# Tuning a minibinder against a peptidylprolyl isomerase

The target was a peptidylprolyl isomerase from Mortierellaceae.

Target sequence: MTDVTIPDDYLPIVGCKLWKKILREGSGESPIKKSNVNVHYVGTLFNNGDKFDSSRDRGSPFNFKLGIGQVIKGWDEGVKTMKVGELAELVCAPDYAYGEGGSPPKIPGNSTLKFEVELLGFQEPADNPTAKLALAKKKKDQGNAYFKAGENGPAAQAYKDGADALKDLDGATEEQLEEAGPLKVALLANLAAAYLKLNENGLAAEACLQALNSQPHHVKVTYRLAQAYLGMGEFDDAKKTAQRGLDIAPGDTTFTSLLSVISSKQAAFKKKEKAAYSKMFS

Starting binder sequence: MNAPFGYFIFYYAKQSVARAERAEDGETVREIIADLRGVAATNPGTPEVQALARAVEPQLKRILARFE

Here is the predicted structure of the unmutated complex.
């Protein structure tokens, strides 16, 4: 193991992998994942100070999309902590830089690198958390209108688009996450209802399972999941799911009725199967 | 100054090819091509980035063709 001693005035950002020292403070917010960031930088080998790259020498800032691996890990993790106008040194261990292989000709294998980085500005992605929440709400309203009109295909598509918009809310505030959770469950529950109307039982079950990951005791979604399993001929799963619904809401006659229907359909299926077997050998 | 511009794009381009070789569908390879083009488009003042993207894209397209 090749360790480099990092001076005490560097603050660790990621364990023994990434350190930062602020040379000049910036202000405002830091960029979120997928922001287009604009930087000036000077890169040197930490052990001897040899320069291997500089945007300042070429007179042109470098622009990249943050957090998607367009740059080394040390930059994706380090630049996201910076503010506009901040000048900082990032010290990147080899696994947060170019690893065992290095980057010939100037970066040997297992090199710790130092970058003096200035964050000049950034632009957030158009699909930021505020925009995603607004889109999800709009899609819910659109889906509801289609569903009321009996247009189950368009309704399902709208609900799916709304739920998909809420899959990644990186950078969301606590208040936005608290809003997004129930909204996503509502979209998935409505999506399942639309899929059941379309006899898309597999897709309905998938939507239900996603909703139950967030709200495992959701009575209506549990009922729809059991309906989806029944529609697929998955009698054991349908029974187990309906029984769980009754455990959650004891005395709920809708689950008791559903269990009776499942048992009747299972018995009918077994009778039909036995008849087919007897015909084959007669 | 003698350091190649775009050390990060050289790394990203090599990783893009490796990721495309391991990809299980064409949509993943299309996304990789789009991301590479995006880096080239956002660095117009760095002709080495443009040249690298042009050099690597045909290899990525050949990999994509395996799925189409």
């Amino acid at each position: 193991m090749t360790d480099v001693t990092i001076p005490d005035d560097y603050l660790p950002i990621v364990g023994c992998k990434l350190w930062k020292k602020i040379l000049r403070e910036g202000s405002g917010e830091s960029p979120i994942k997928k922001s287009n960031v604009n930087v000036h930088y000077v890169g040197t080998l930490f052990n001897n100070g040899d320069k291997f790259d500089s945007s300042r020498d070429r007179g042109s800032p470098f622009n990249f999309k943050l957090g998607i691996g367009q740059v080394i890990k040390g930059w994706d993790e380090g630049v996201k902590t910076m503010k506009v106008g901040e000048l900082a040194e990032l010290v990147c261990a080899p696994d947060y830089a170019y690893g065992e292989g290095g980057s010939p000709p100037k970066i040997p294998g297992n090199s710790t690198l130092k970058f003096e980085v200035e964050l000049l500005g950034f632009q957030e992605p158009a699909d930021n958390p505020t925009a995603k929440l607004a889109l999800a709400k709009k899609k819910k309203d659109q889906g509801n209108a289609y569903f009321k009109a009996g247009e189950n295909g368009p309704a399902a598509q709208a609900y799916k688009d709304g739920a998909d918009a809420l899959k990644d809310l990186d950078g969301a505030t606590e208040e936005q996450l608290e809003e997004a959770g129930p909204l996503k469950v509502a979209l998935l529950a409505n999506l399942a209802a639309a899929y059941l109307k379309l006899n898309e039982n597999g897709l309905a079950a998938e939507a239900c399972l996603q909703a139950l990951n967030s709200q495992p005791h959701h009575v209506k979604v549990t009922y729809r999941l059991a309906q989806a399993y029944l529609g697929m001929g998955e009698f054991d799963d349908a029974k187990k799911t309906a029984q769980r619904g009754l455990d959650i809401a004891p005395g709920d006659t809708t689950f008791t009725s559903l269990l009776s229907v499942i048992s009747s359909k299972q018995a009918a299926f077994k009778k039909k199967e036995k008849a087919a077997y007897s015909k084959m050998f007669s | 100054m003698n350091a190649p511009f775009g050390y990060f794009i050289f790394y990203y381009a090599k990783q893009s090819v490796a990721r495309a070789e391991r990809a299980e569908d064409g949509e993943t390879v299309r996304e990789i091509i789009a991301d590479l083009r995006g880096v080239a488009a956002t660095n117009p003042g760095t002709p080495e980035v443009q040249a690298l993207a042009r050099a690597v894209e045909p290899q990525l397209k050949r990999i994509l063709a395996r799925f189409e």

Every structure and binding outcome here was computed, and none was measured in an experiment.

## 1. G45D

Consider G45D, which left predicted binding about the same. It put a negative charge in place of a flexible glycine in a binder loop. Neither this candidate nor the starting design could be placed reliably on the target, so contacts offered no explanation. The starting design remained the incumbent, the best so far.

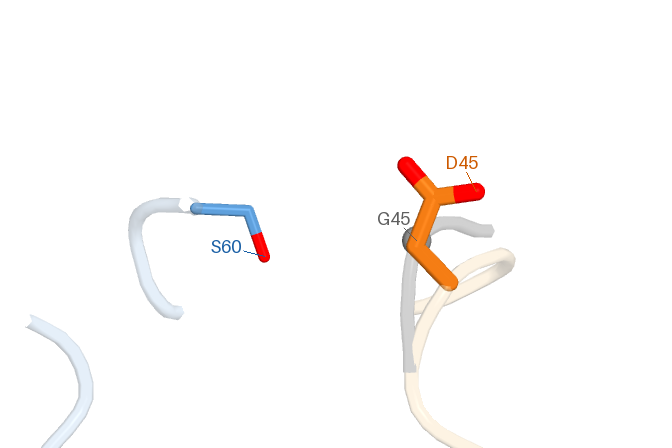
G45D near target Ser60, with the old residue in gray, the new one in orange and the target in blue. Throughout, dashed lines are the polar contacts of just the one model drawn; the discussion ignores those that don't recur across predictions.

## 2. M1R+Y12R

M1R+Y12R in the binder was expected to lower affinity for the target. Positively charged arginines replaced the N-terminal methionine and an aromatic residue in the first helix. With the binding mode still uncertain, neither mutation could be singled out, and both were dropped.

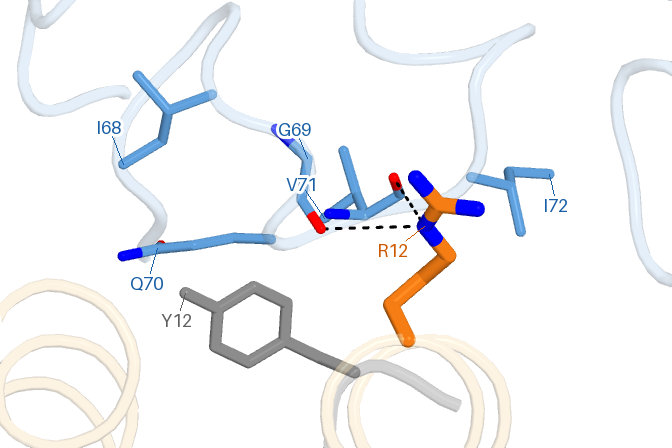
Y12R beside target residues Ile68 through Ile72.

## 3. F5Y+Y7F

F5Y+Y7F likely left complex formation unaffected, according to the prediction. This conservative pair added a hydroxyl in the binder's opening loop and removed one from its first helix, preserving both rings. No dependable arrangement emerged, and the incumbent stayed.

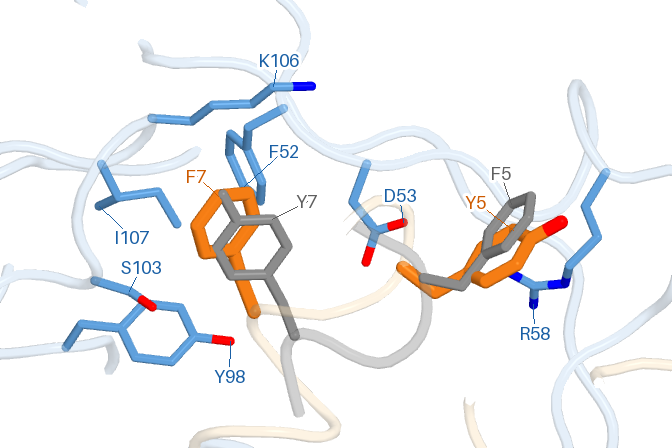
F5Y+Y7F with target residues including Phe52, Asp53, Arg58 and Tyr98.

## 4. F5D+T42I

Against the target, F5D+T42I made for an essentially unchanged binder in the model. The opening loop traded a ring for an acid, and the second helix traded a hydroxyl for more hydrocarbon. The placement remained unresolved, and neither mutation was kept.

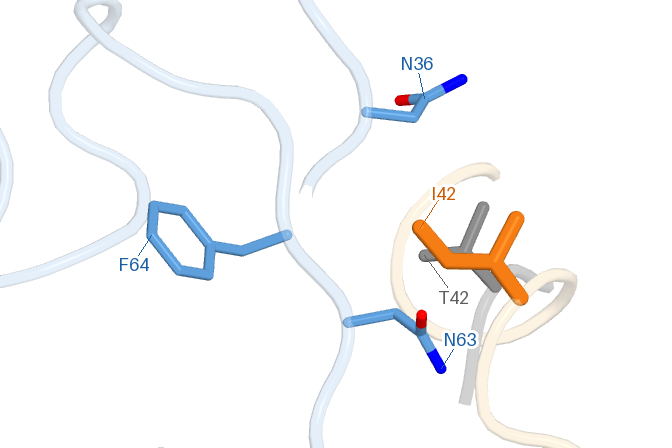
T42I near target Asn36, Asn63 and Phe64.

## 5. Y12H+D35N

When Y12H+D35N went ahead, the incumbent remained the better predicted binder. The candidate had a smaller, more polar ring in its first helix and had lost a negative charge from its second. Both setbacks so far had removed binder Tyr12, hinting that it mattered, though there were no trustworthy contacts to check.

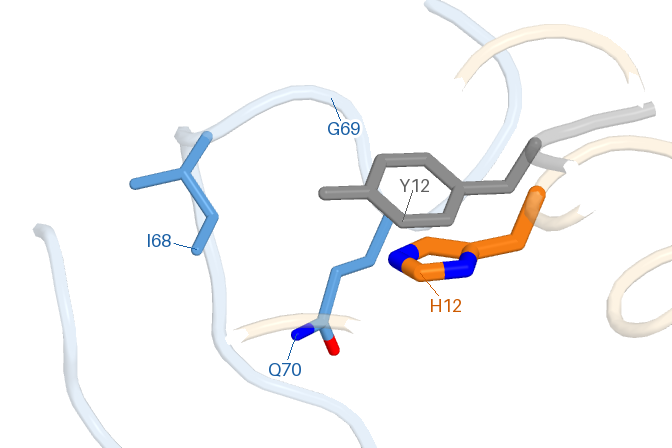
Y12H beside target Ile68, Gly69 and Gln70.

## 6. F8D+Y12R

The computed verdict on F8D+Y12R: probably a worse binder. Two aromatic residues in the first helix became charged, which may have removed surface suited to burial against the target. The complex was too uncertain to confirm that, and the pair was discarded.

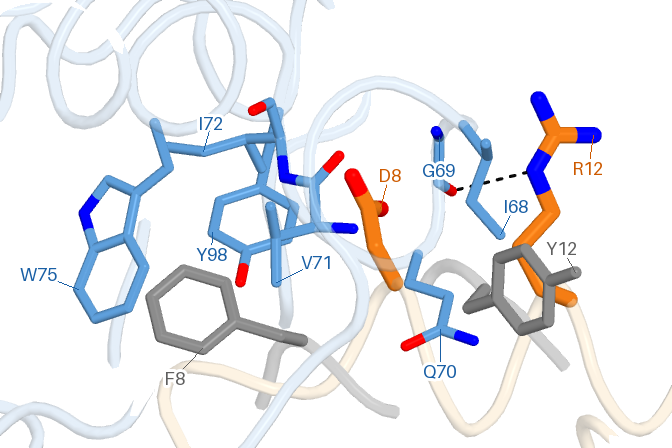
F8D+Y12R with target residues including Val71, Ile72, Trp75 and Tyr98.

## 7. F8M

Consider F8M, which greatly improved predicted binding. Where the Phe8 binder had no clear placement, this candidate adopted a well-defined one. Met8, in its first helix, nestled among target Tyr41, Phe62, Val71, Ile72, Trp75 and Phe115, while its backbone hydrogen-bonded to target Asp53.

Phenylalanine and methionine are both hydrophobic, so the difference was probably shape. A flexible, unbranched chain can follow the walls of an aromatic pocket that a rigid ring fits poorly. The F8M candidate became the incumbent.

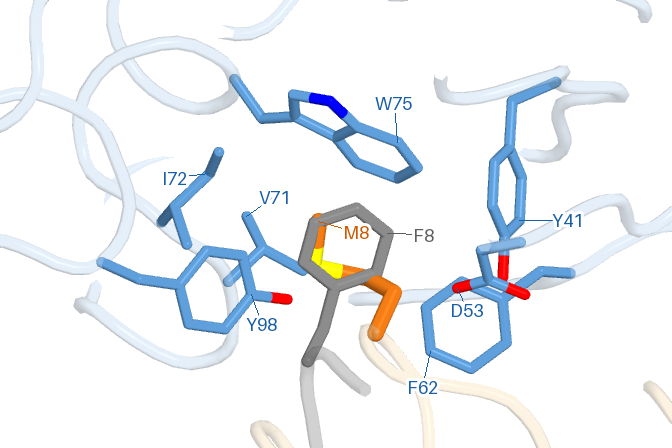
F8M among target residues including Tyr41, Phe62, Val71, Ile72 and Trp75.

## 8. M1Y+Y7E

M1Y+Y7E was expected to leave affinity for the target roughly intact. Binder Met1 had only grazed target Lys106, and tyrosine there made no lasting contact.

Binder Tyr7 had rested against target Phe52, Asp53, Ser103, Lys106 and Ile107. Glutamate preserved most of that packing and the backbone hydrogen bond to Asp53. It lost the bonds to target Tyr98 and Lys106 but formed one to Ser103, perhaps compensating. The incumbent stayed.

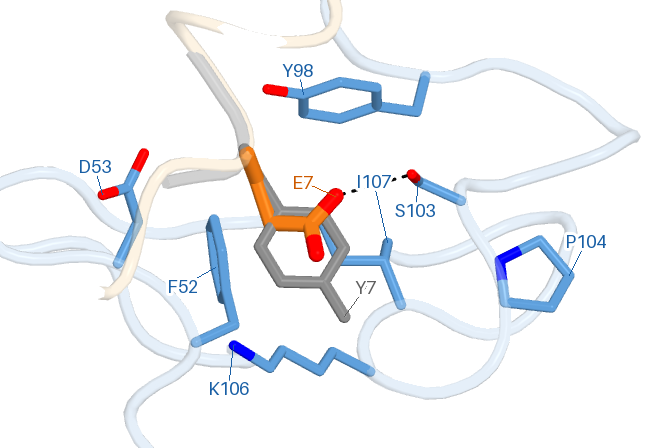
Y7E with target residues including Phe52, Asp53, Ser103 and Lys106.

## 9. M8Y+V39I

M8Y+V39I likely disfavored complex formation, going by the model. Binder Tyr8 touched target Ile72 and Tyr98, missing most of the pocket that methionine had filled. In the second helix, Val39 had brushed target Phe62 and Asn63, whereas Ile39 leaned on target Gln70.

The whole binder shifted. Its Pro4, Tyr12 and Asp35 picked up contacts with target Asp53, Gly69 and Ile68, respectively, but its Tyr7 let go of target Phe52 and Asp53. A ring again seemed ill-suited to position 8, although V39I may have contributed. Neither mutation was retained.

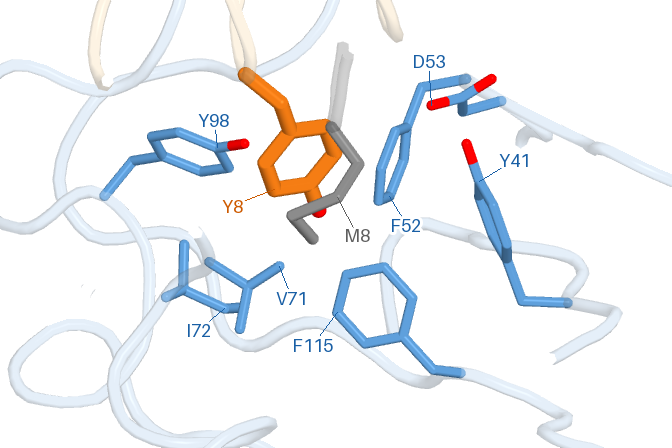
M8Y with target residues including Tyr41, Ile72, Tyr98 and Phe115.

## 10. G6N+V49I

Against the target, G6N+V49I made for a better predicted binder. In the opening loop, Gly6 had only skimmed target Asp53 and Arg58. Asparagine supplied a polar side chain, and the residue now hydrogen-bonded to target Tyr41 and lay against Arg58. Position 49, in the binder's third helix, had no persistent target contact before or after.

Elsewhere, binder Arg19 and Asn43 gained packing against target Gly69 and Asn63, respectively, while binder Tyr12 lost touch with target Phe62. The contacts pointed toward G6N, but it was never tried alone. Both mutations entered the incumbent.

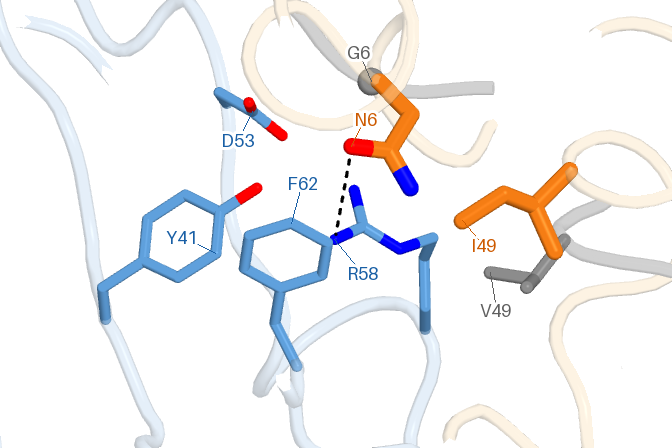
G6N+V49I with target Tyr41, Asp53, Arg58 and Phe62.

## 11. F5N+N6D

Once F5N+N6D went ahead, the incumbent was far outperformed in predicted binding. Binder Phe5 had made only glancing contact with target Phe52, Asp53 and Arg58, whereas Asn5 hydrogen-bonded to that arginine through its backbone. Binder Asp6 gave up asparagine's bond to target Tyr41 and formed a salt bridge with the same arginine.

Beyond the loop, binder Met8 gained packing against target Tyr41, a contact also seen in candidate 7. The backbone of binder Gly45 bonded to target Ser60, and binder Ile49 reached target Phe62 as binder Asn43 left it. Pairing opposite charges plausibly anchored the loop, though the two mutations could not be separated. Both were carried forward.

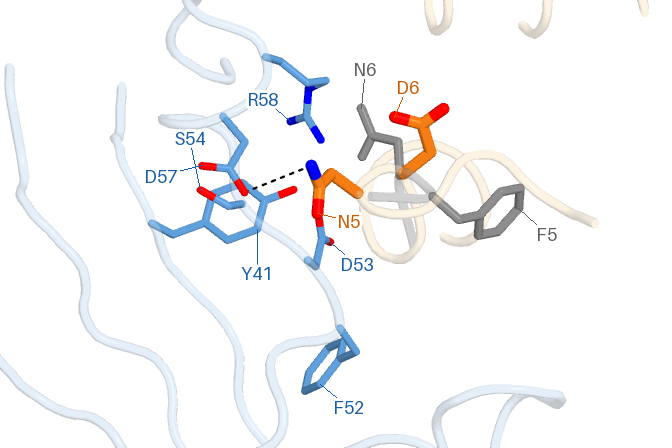
F5N+N6D with target residues including Tyr41, Phe52, Asp53 and Arg58.

## 12. N5I+Y7S

The computed verdict on N5I+Y7S: probably a neutral change. Binder Ile5 lost the backbone bond to target Arg58. Binder Ser7 shed tyrosine's broad packing but kept the backbone bond to target Asp53 and touched target Tyr98, while binder Asp6 gained contact with Asp53.

That so much could go at little apparent cost suggested that the backbone at position 7 mattered more than the ring, and that Asn5 was dispensable. The incumbent was unchanged.

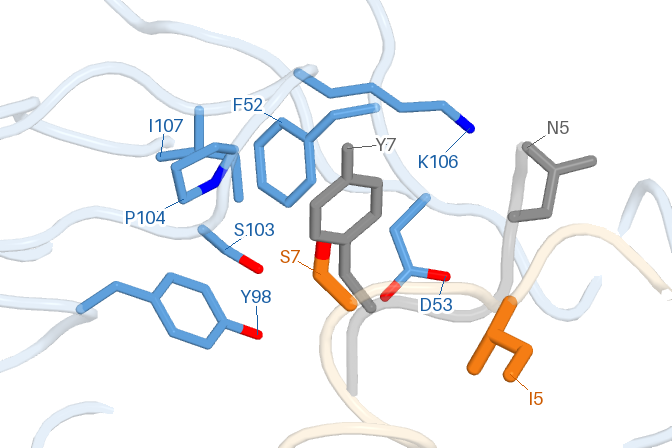
N5I+Y7S with target residues including Phe52, Asp53, Tyr98 and Lys106.

## 13. D35E+N43R

Consider D35E+N43R, which sharply worsened predicted binding. In the binder's second helix, Glu35 preserved aspartate's salt bridge to target Lys65 and hydrogen bond to target Gln70, adding some packing against the lysine.

In the following loop, Asn43 had sat against target Asn63 and hydrogen-bonded to its backbone. The longer, charged arginine found no stable partner. Binder Arg19, Thr42 and Gly45 also lost interactions with target Gly69, Asn63 and Ser60, respectively. N43R looked the likelier cause, although it was not isolated, and the pair was rejected.

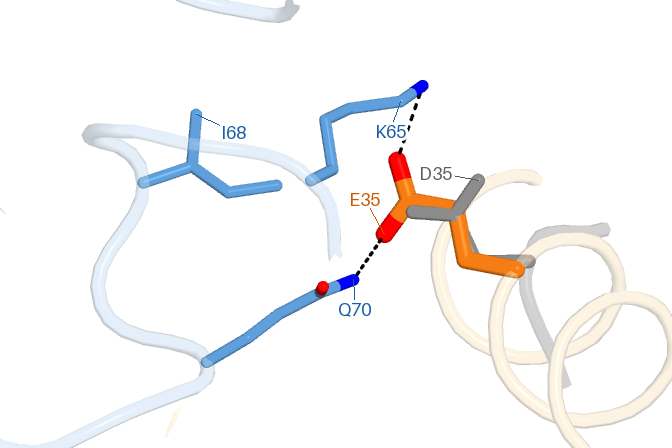
D35E with target Lys65, Ile68 and Gln70.

## 14. D6A+T46I

D6A+T46I in the binder was expected to lower affinity substantially. Alanine removed the salt bridge to target Arg58, leaving only faint contact with it and target Asp53. Binder Thr46, in a loop, had hardly reached target Arg58, Ser60 and Pro61, while isoleucine packed against Ser60 and Phe62.

Binder Thr42 gained a hydrogen bond to target Asn63, but binder Arg19 and Ile49 lost their packing against target Gly69 and Phe62. The missing charge pair was a plausible cause, though Ile46 may also have displaced Ile49. The incumbent stood.

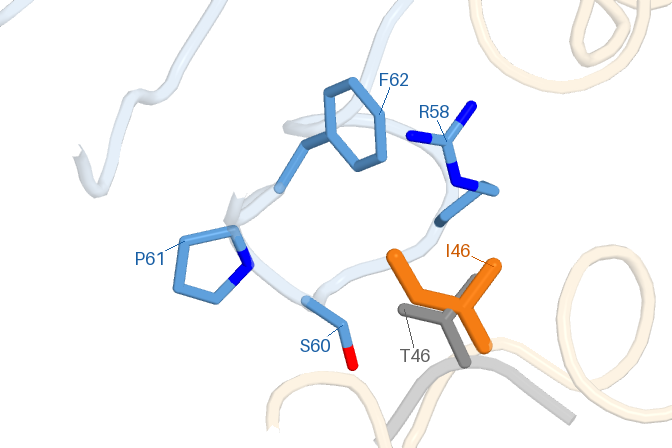
T46I with target Arg58, Ser60, Pro61 and Phe62.

## What this target wants

The best design was candidate 11, carrying F5N+G6D+F8M+V49I relative to the start. It had a confidently modelled interface and was predicted to bind far better than the starting design.

Final sequence: MNAPNDYMIFYYAKQSVARAERAEDGETVREIIADLRGVAATNPGTPEIQALARAVEPQLKRILARFE

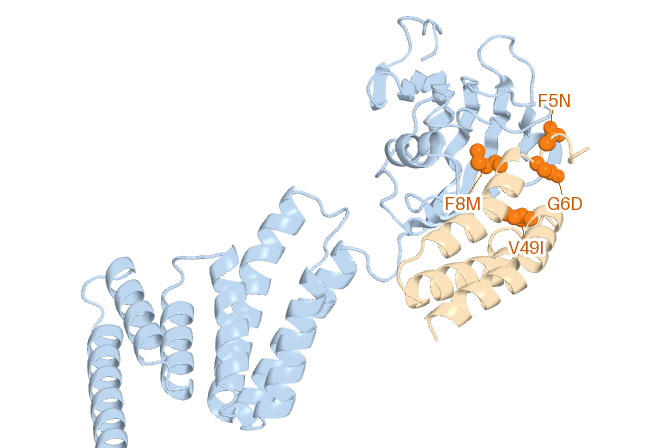
The final complex, with the target in pale blue, the binder in pale orange and side chains that differ from the start as orange spheres.

The predictions most clearly favored a flexible hydrophobic side chain, methionine, at binder position 8, filling the target pocket around Phe62, Ile72 and Trp75. Paired mutations also supported an acid at position 6 facing target Arg58, and a compact amide at position 43 reaching the backbone of target Asn63.

Around those anchors, the favored design placed an acid at position 35 beside target Lys65, Tyr11 and Tyr12 against target Gln70, and Ile9 and Ile49 against target Phe62. Binder positions 1, 5 and 7 appeared more tolerant, with tyrosine, glutamate and serine at 7 all able to keep the backbone bond to target Asp53.

The predictions argued against a ring or an acid at binder position 8, losing the charge at 6, arginine at 43 and, more tentatively, replacing Tyr12.